Mutations in a minibinder designed against an XRE family transcriptional regulator

The binder covers a largely helical surface of an XRE family transcriptional regulator from Pseudomonadota, where a hydrophobic patch adjoins a stretch rich in acidic side chains. Nothing here was measured: all structures and outcomes are computed predictions.

Target sequence: MSVLIKTVAEHWEFVSPLVRKPKSEDDYDCLVRAVDELLEITGDDESHPLMSLVDIIGDWIEEWDHTHHPMAQASGEEVLGYMMREHGLTQSDLPGVGTQSVVSEILSGKRKLNLRQIRWLAERFNVPIDVFT

Starting binder, 67 residues: MSKSEEIIKSVKELIKEGKLNKEELRYVASLFEGIDKIIMLQIFYYLAKEIKKKRAGRIYRLFLREL

Binder helix 3 lies across target A74, V79, Y82, P128 and V131. Helix 1 meets target E86 and H87, and helix 4 presents basic side chains to the acidic stretch around target D55. Each step mutates the baseline, the best design so far, and is compared with it.

Step 1 introduces I35Y and R65K. Carrying both, the binder is predicted to bind about as well as the baseline, which is retained. Binder I35 only grazes target A74 and E78, whereas the tyrosine rests against target Y82 and E86, with a backbone hydrogen bond to Y82. Position 65 stays unengaged. Helix 1 also gains contacts, so the contacts do not explain the lack of improvement.

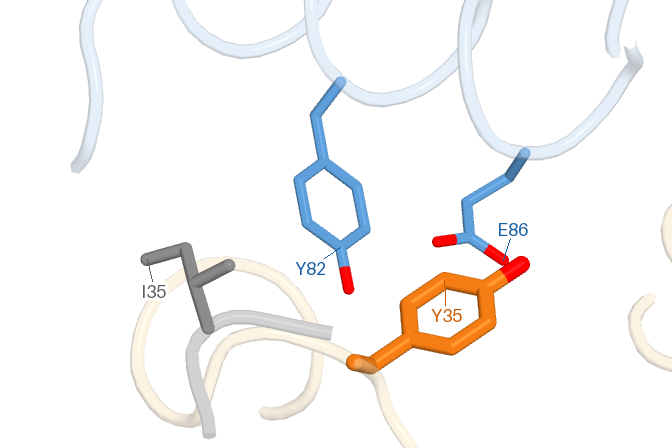
I35Y near target Y82 and E86, with the old side chain in gray, the new one in orange and target residues in blue. Dashes in these pictures mark polar contacts in a single prediction; the text counts only contacts that most of the models share.

Step 2 combines Y45F, K54I and R55K. Taken as a whole, the variant is expected to bind far less tightly. In the baseline, Y45 touches target M71, K54 forms a salt bridge with target D59, and R55 hydrogen bonds to the backbone of target G43. The variant cannot be placed reliably, so its contacts are unknown, though losing a positive charge beside acidic residues may contribute.

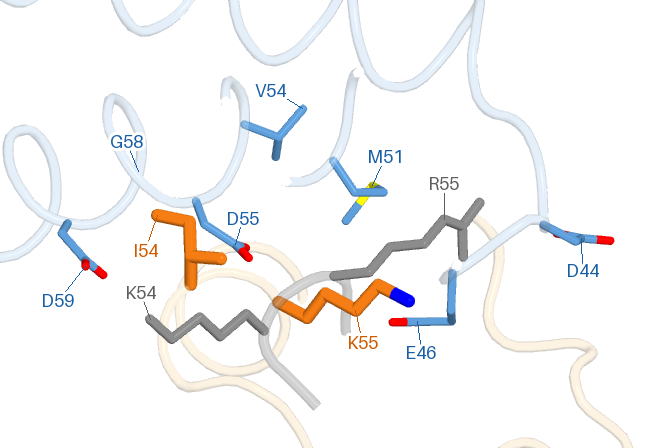
K54I and R55K, overlaid on the baseline pose, near target D44, E46, D55 and D59.

Step 3 tests Q42D and K54M, which would seem to leave predicted affinity much lower. Binder Q42 hydrogen bonds to the backbone of target A74 and V131. No dependable pose emerges, but aspartate is shorter and lacks glutamine's hydrogen bond donor, and methionine cannot keep the salt bridge to target D59.

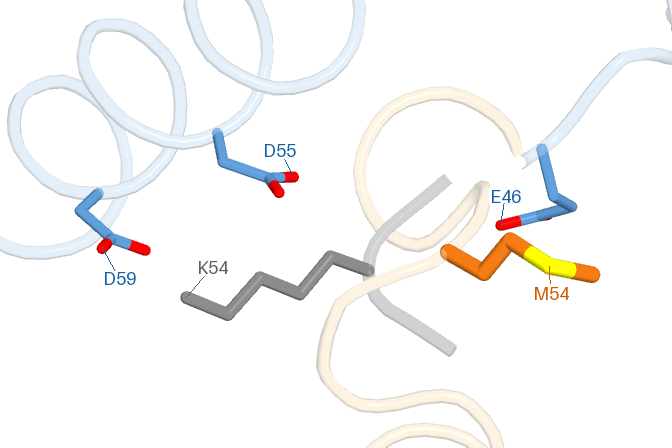
K54M, overlaid on the baseline pose, near target E46, D55 and D59.

Following S4D, D36E and I39A in step 4, the complex shows severely impaired binding in the prediction, and its geometry is uncertain. Before mutation, S4 touches target E86, D36 pairs with target R85, and I39 nestles among target A74, V79 and Y82. Alanine may underfill that hydrophobic site, and the new aspartate may repel target E86.

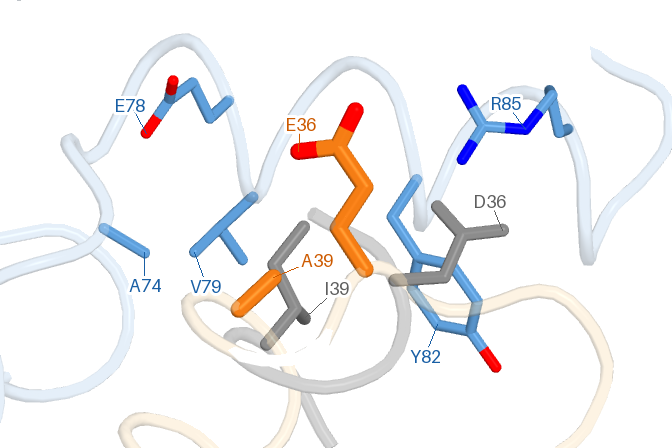
I39A and D36E with target A74, V79, Y82 and R85.

In step 5, the I38L, Q42I and K49R variant's modelled engagement with the target fades sharply. L38 keeps target A72 but loses Q73. I42 touches target A74 without the glutamine's hydrogen bonds, and R49 gives up the salt bridge to target E62. Binder Y46 also loses its bond to target Q73, and binder D36 approaches the like charge of target E86. The cost may be shared among these changes.

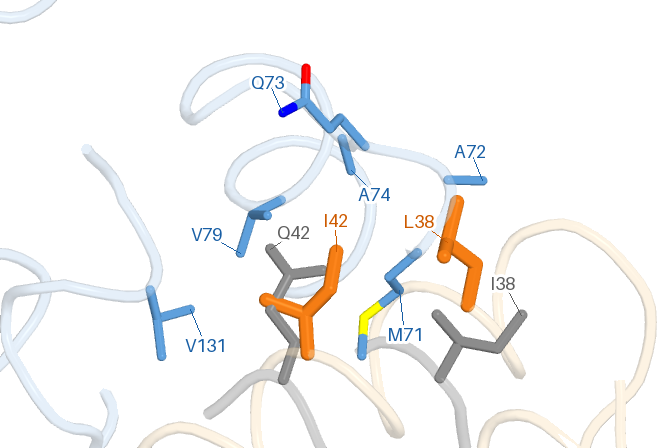
Q42I and I38L with target A72, Q73, A74 and V131.

With F32L, D36E and Q42L in step 6, the binder's predicted hold loosens greatly, leaving no trustworthy pose. In the baseline, F32 skims target Y82 and D36 lies against it. Leucine cannot reproduce the hydrogen bonds of binder Q42, a plausible cause that this combination does not isolate.

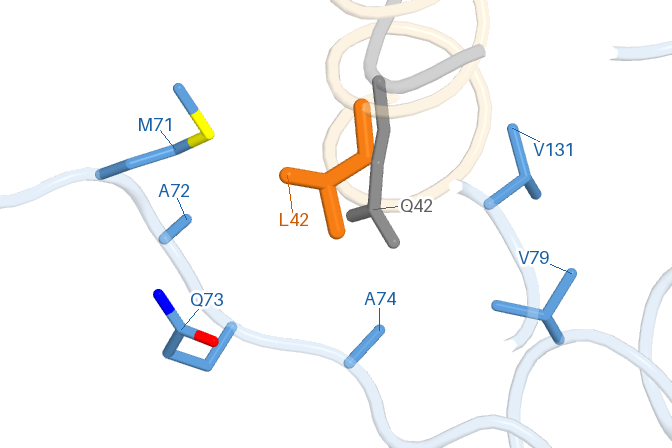
Q42L with target Q73, A74, V79 and V131.

Carrying I39L and R65H in step 7, the design is predicted to be a much weaker binder. L39 retains target V79 and Y82 but loses A74, while position 65 makes no lasting contact before or after. This suggests that the site around binder I39 is sensitive to side-chain branching, since leucine and isoleucine are the same size.

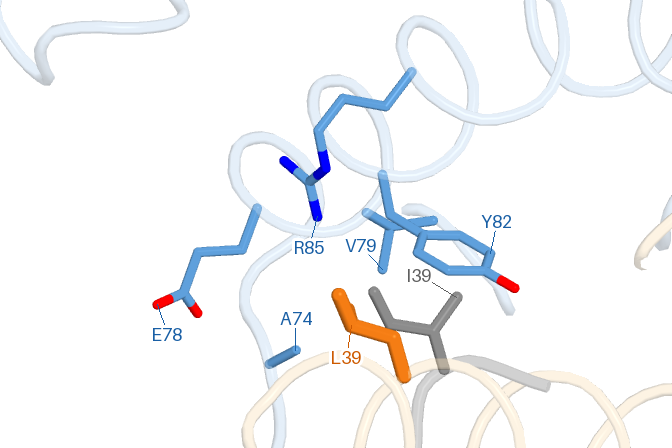
I39L with target A74, V79 and Y82.

Step 8 brings I8F, R55H and R58E. Taken together, they are expected to weaken binding. F8 reaches target M83 and V127, where isoleucine made only glancing contact. However, H55 trades target L39 and the G43 backbone bond for V54, and binder I39 loses target V79. Position 58 brushes target V35 instead of L39, and its new negative charge may suit this acidic region poorly.

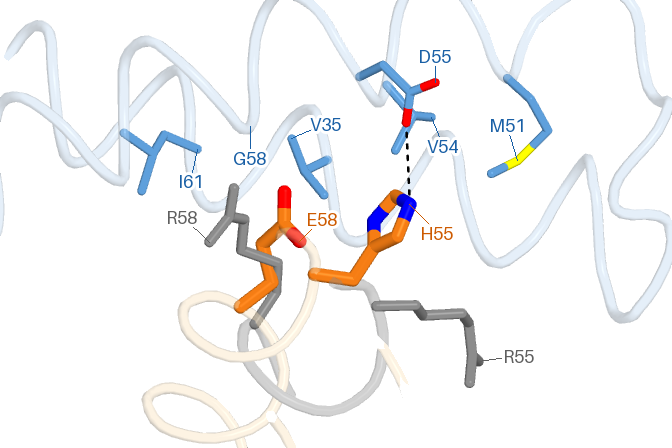
R55H and R58E with target V35, V54 and D55, the old binder overlaid on the new pose.

In step 9, D36W, I59M and R65V appear to leave computed affinity lower. W36 lies against target Y82 and E86 but forfeits the salt bridge to R85, while binder positions 59 and 65 remain unengaged. Despite some gains elsewhere, binder Q42, K54 and R55 lose contacts with target V131, D59 and L39, respectively, perhaps because the bulky ring shifts the binder.

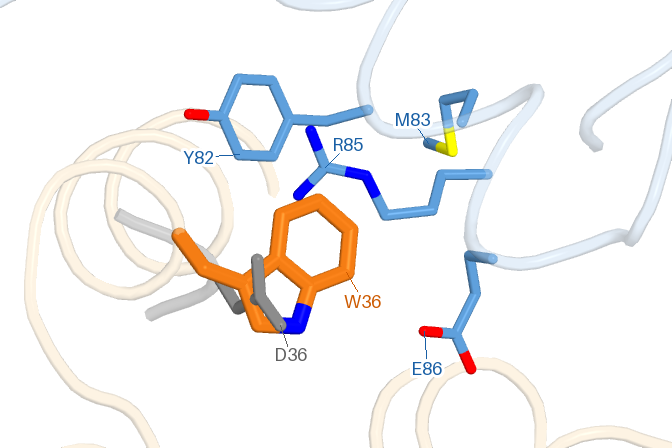
D36W with target Y82, R85 and E86.

After I39R and R58V in step 10, modelled binding is heavily impaired, and the binder has no well-defined placement. Binder R58 only brushes target L39, so the likelier cause is the long, charged arginine replacing I39 against target A74, V79 and Y82.

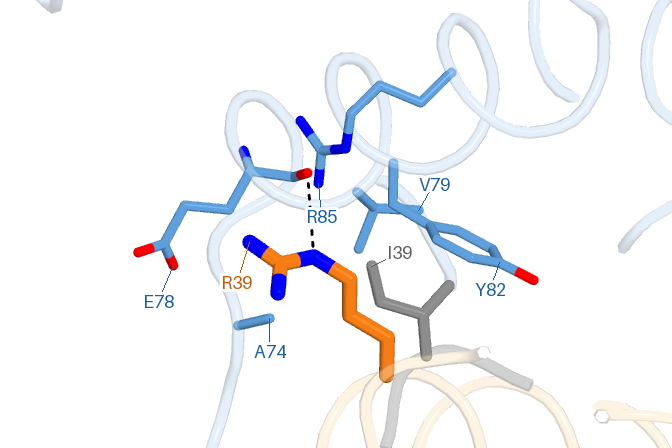
I39R with target A74, E78, V79 and Y82.

Step 11 combines I38F, I39L and M40A, and engagement is predicted to fall steeply. The original residues form a hydrophobic run over target A72, Q73, A74, V79 and Y82. The new contacts cannot be established, but reshaping the whole run probably spoils its fit.

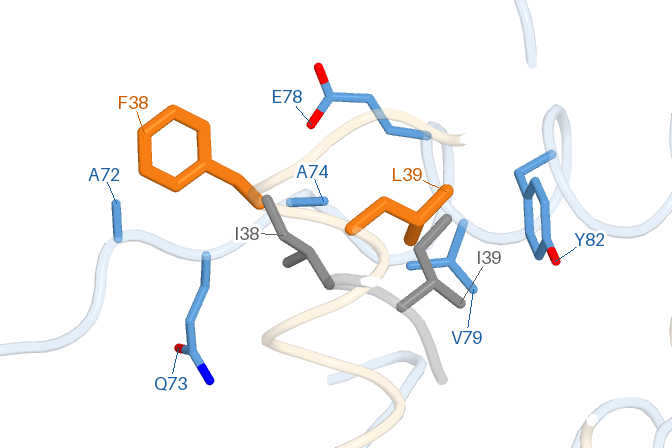
I39L and I38F with target A72, Q73, A74, V79 and Y82.

With K3R, K49D and R61Y in step 12, the computed hold on the target becomes far looser and the pose unreliable. Binder K3 is peripheral, but K49 pairs with target E62, and R61 bonds to target Y28 and D65. Removing both positive charges and placing an acid near target E62 may turn attraction into repulsion.

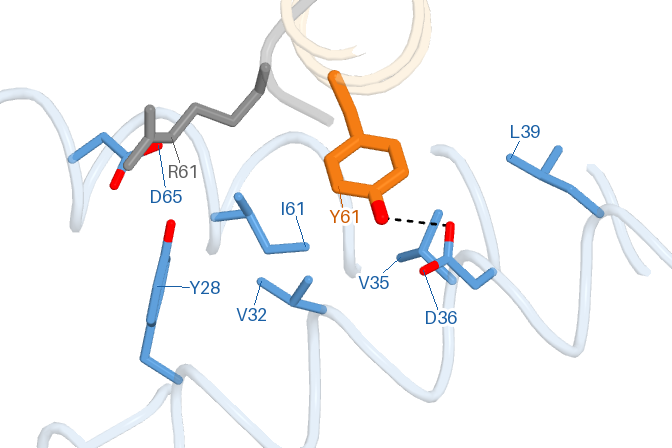
R61Y with target Y28, V32 and D65.

Bearing I38V and Q42G in step 13, the binder is expected to bind much more weakly. No credible pose is available to inspect. Valine offers less surface to target A72 and Q73, while glycine removes the side chain that bonds to the target backbone and may also destabilize helix 3.

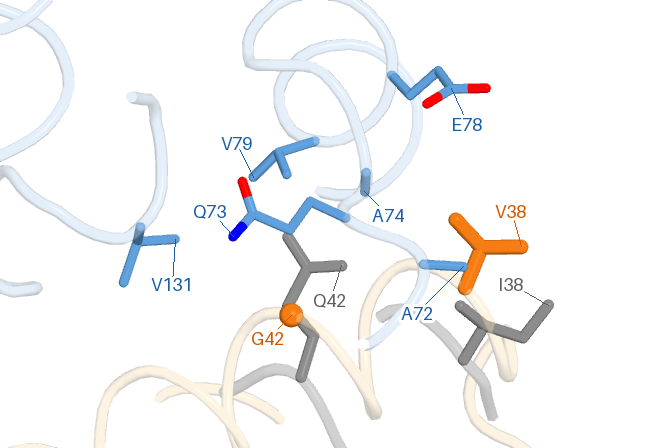
I38V and Q42G with target A72, Q73, A74 and V131.

Step 14 pairs I39L with L64M, and this variant is predicted to bind far less tightly. Binder L64 normally rests on target M71, but the new arrangement is unresolved. Every variant containing I39L fares badly, which points toward a preference for isoleucine, although that mutation is never tested alone.

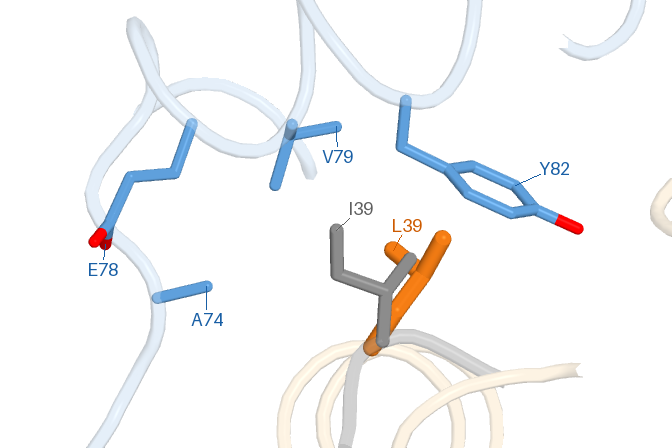
I39L with target A74, E78, V79 and Y82.

In step 15, it would seem that K54R and Y60K leave predicted affinity higher, and both enter the baseline. Binder K54 touched target D55 and paired with D59. R54 instead forms salt bridges with target E46 and D55 and lies against target M51 and V54. K60 keeps the tyrosine's contact with target M71. Arginine's reach and broad charged group plausibly suit this acidic site, though the added charge of K60 may also help.

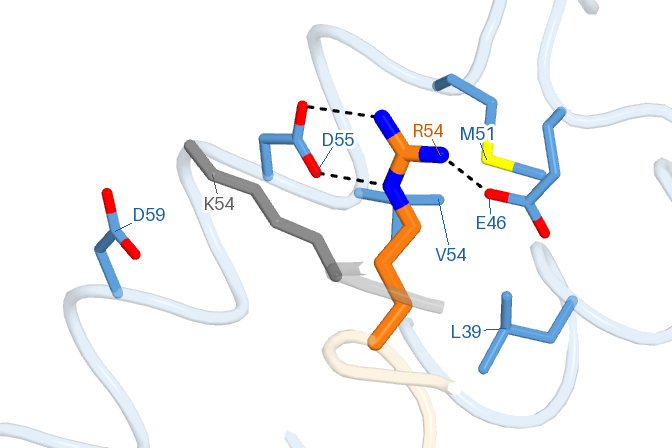
K54R with target E46, M51, V54, D55 and D59.

Following S2T, E6K and Y46H in step 16, the complex shows improved binding in the prediction, and this variant becomes the baseline. T2 settles against target H87, which serine only grazed in the preceding baseline, and position 6 stays out of contact. H46 keeps target P128, D130 and V131 but loses the hydrogen bond to Q73, while binder I43 gains target V127. Closer packing may outweigh the lost bond, but no single mutation can be credited.

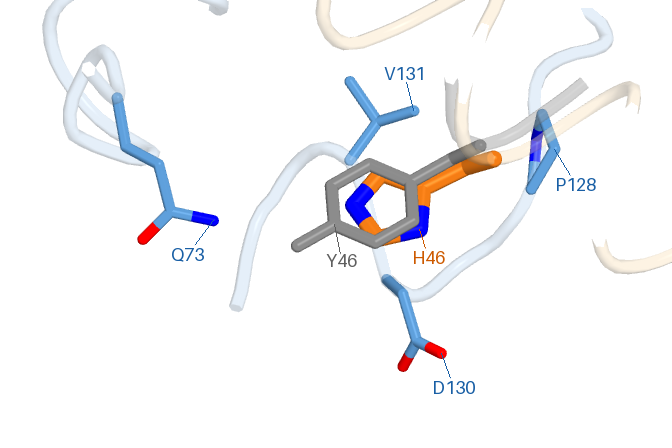
Y46H with target Q73, P128, D130 and V131.

In step 17, the M40R and R55K variant's predicted engagement drops markedly, and it adopts no reliable pose. In the baseline, M40 lies on target Y82 and R55 hydrogen bonds to the backbone of target L39 and G43. Arginine brings charge into a nonpolar contact, and lysine may be unable to span both backbone sites.

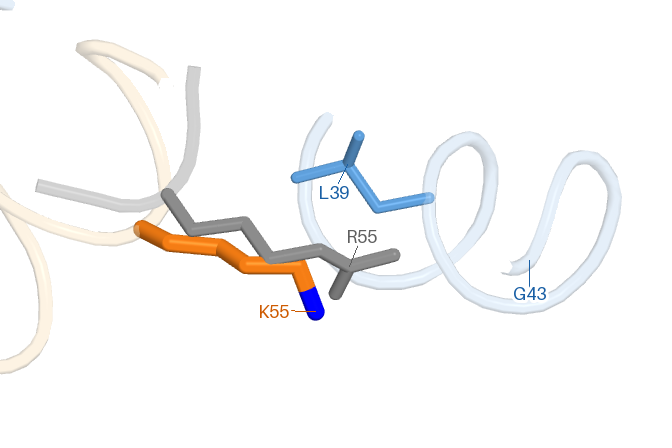
R55K, overlaid on the baseline pose, near target L39 and G43.

The best design is that of step 16, which carries S2T, E6K, Y46H, K54R and Y60K and is predicted to bind better than the starting binder, with a confidently modelled interface.

Final binder: MTKSEKIIKSVKELIKEGKLNKEELRYVASLFEGIDKIIMLQIFYHLAKEIKKRRAGRIKRLFLREL

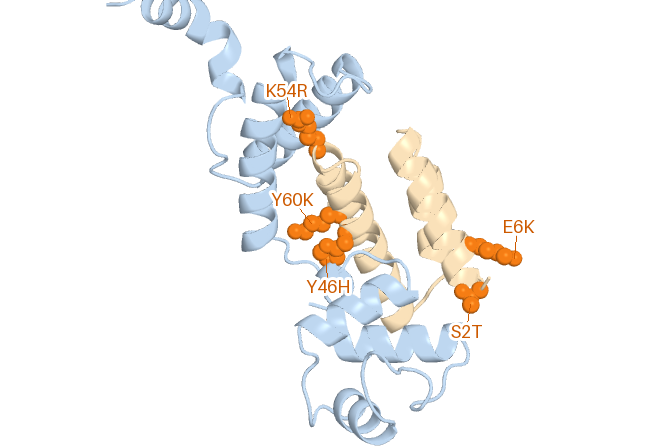
The final complex, with the target in pale blue, the binder in pale orange and the mutated side chains as orange spheres.

The predictions favor a closely fitted hydrophobic face on binder helix 3: I38, I39 and M40 over target A72, A74, V79 and Y82, and I43 and L47, alongside H46, over target V127, P128 and V131. Within that face they favor glutamine at position 42, bonding to the target backbone, and at its edge aspartate at 36, paired with target R85. On helix 4 they favor arginine at 54 for target E46 and D55, and at 55 for the backbone of target L39 and G43, with binder K60 and L64 covering target M71. On the opposite flank, polar binder T2, S4 and E5 meet target E86 and H87.

Because mutations always came in groups, these preferences are inferred. The predictions argue against reshaping or charging binder I39, replacing Q42 or R55, and stripping positive charge from the side that faces the acidic stretch. Variants with larger aromatic residues at binder positions 8, 35 or 36 add contacts without improving predicted binding.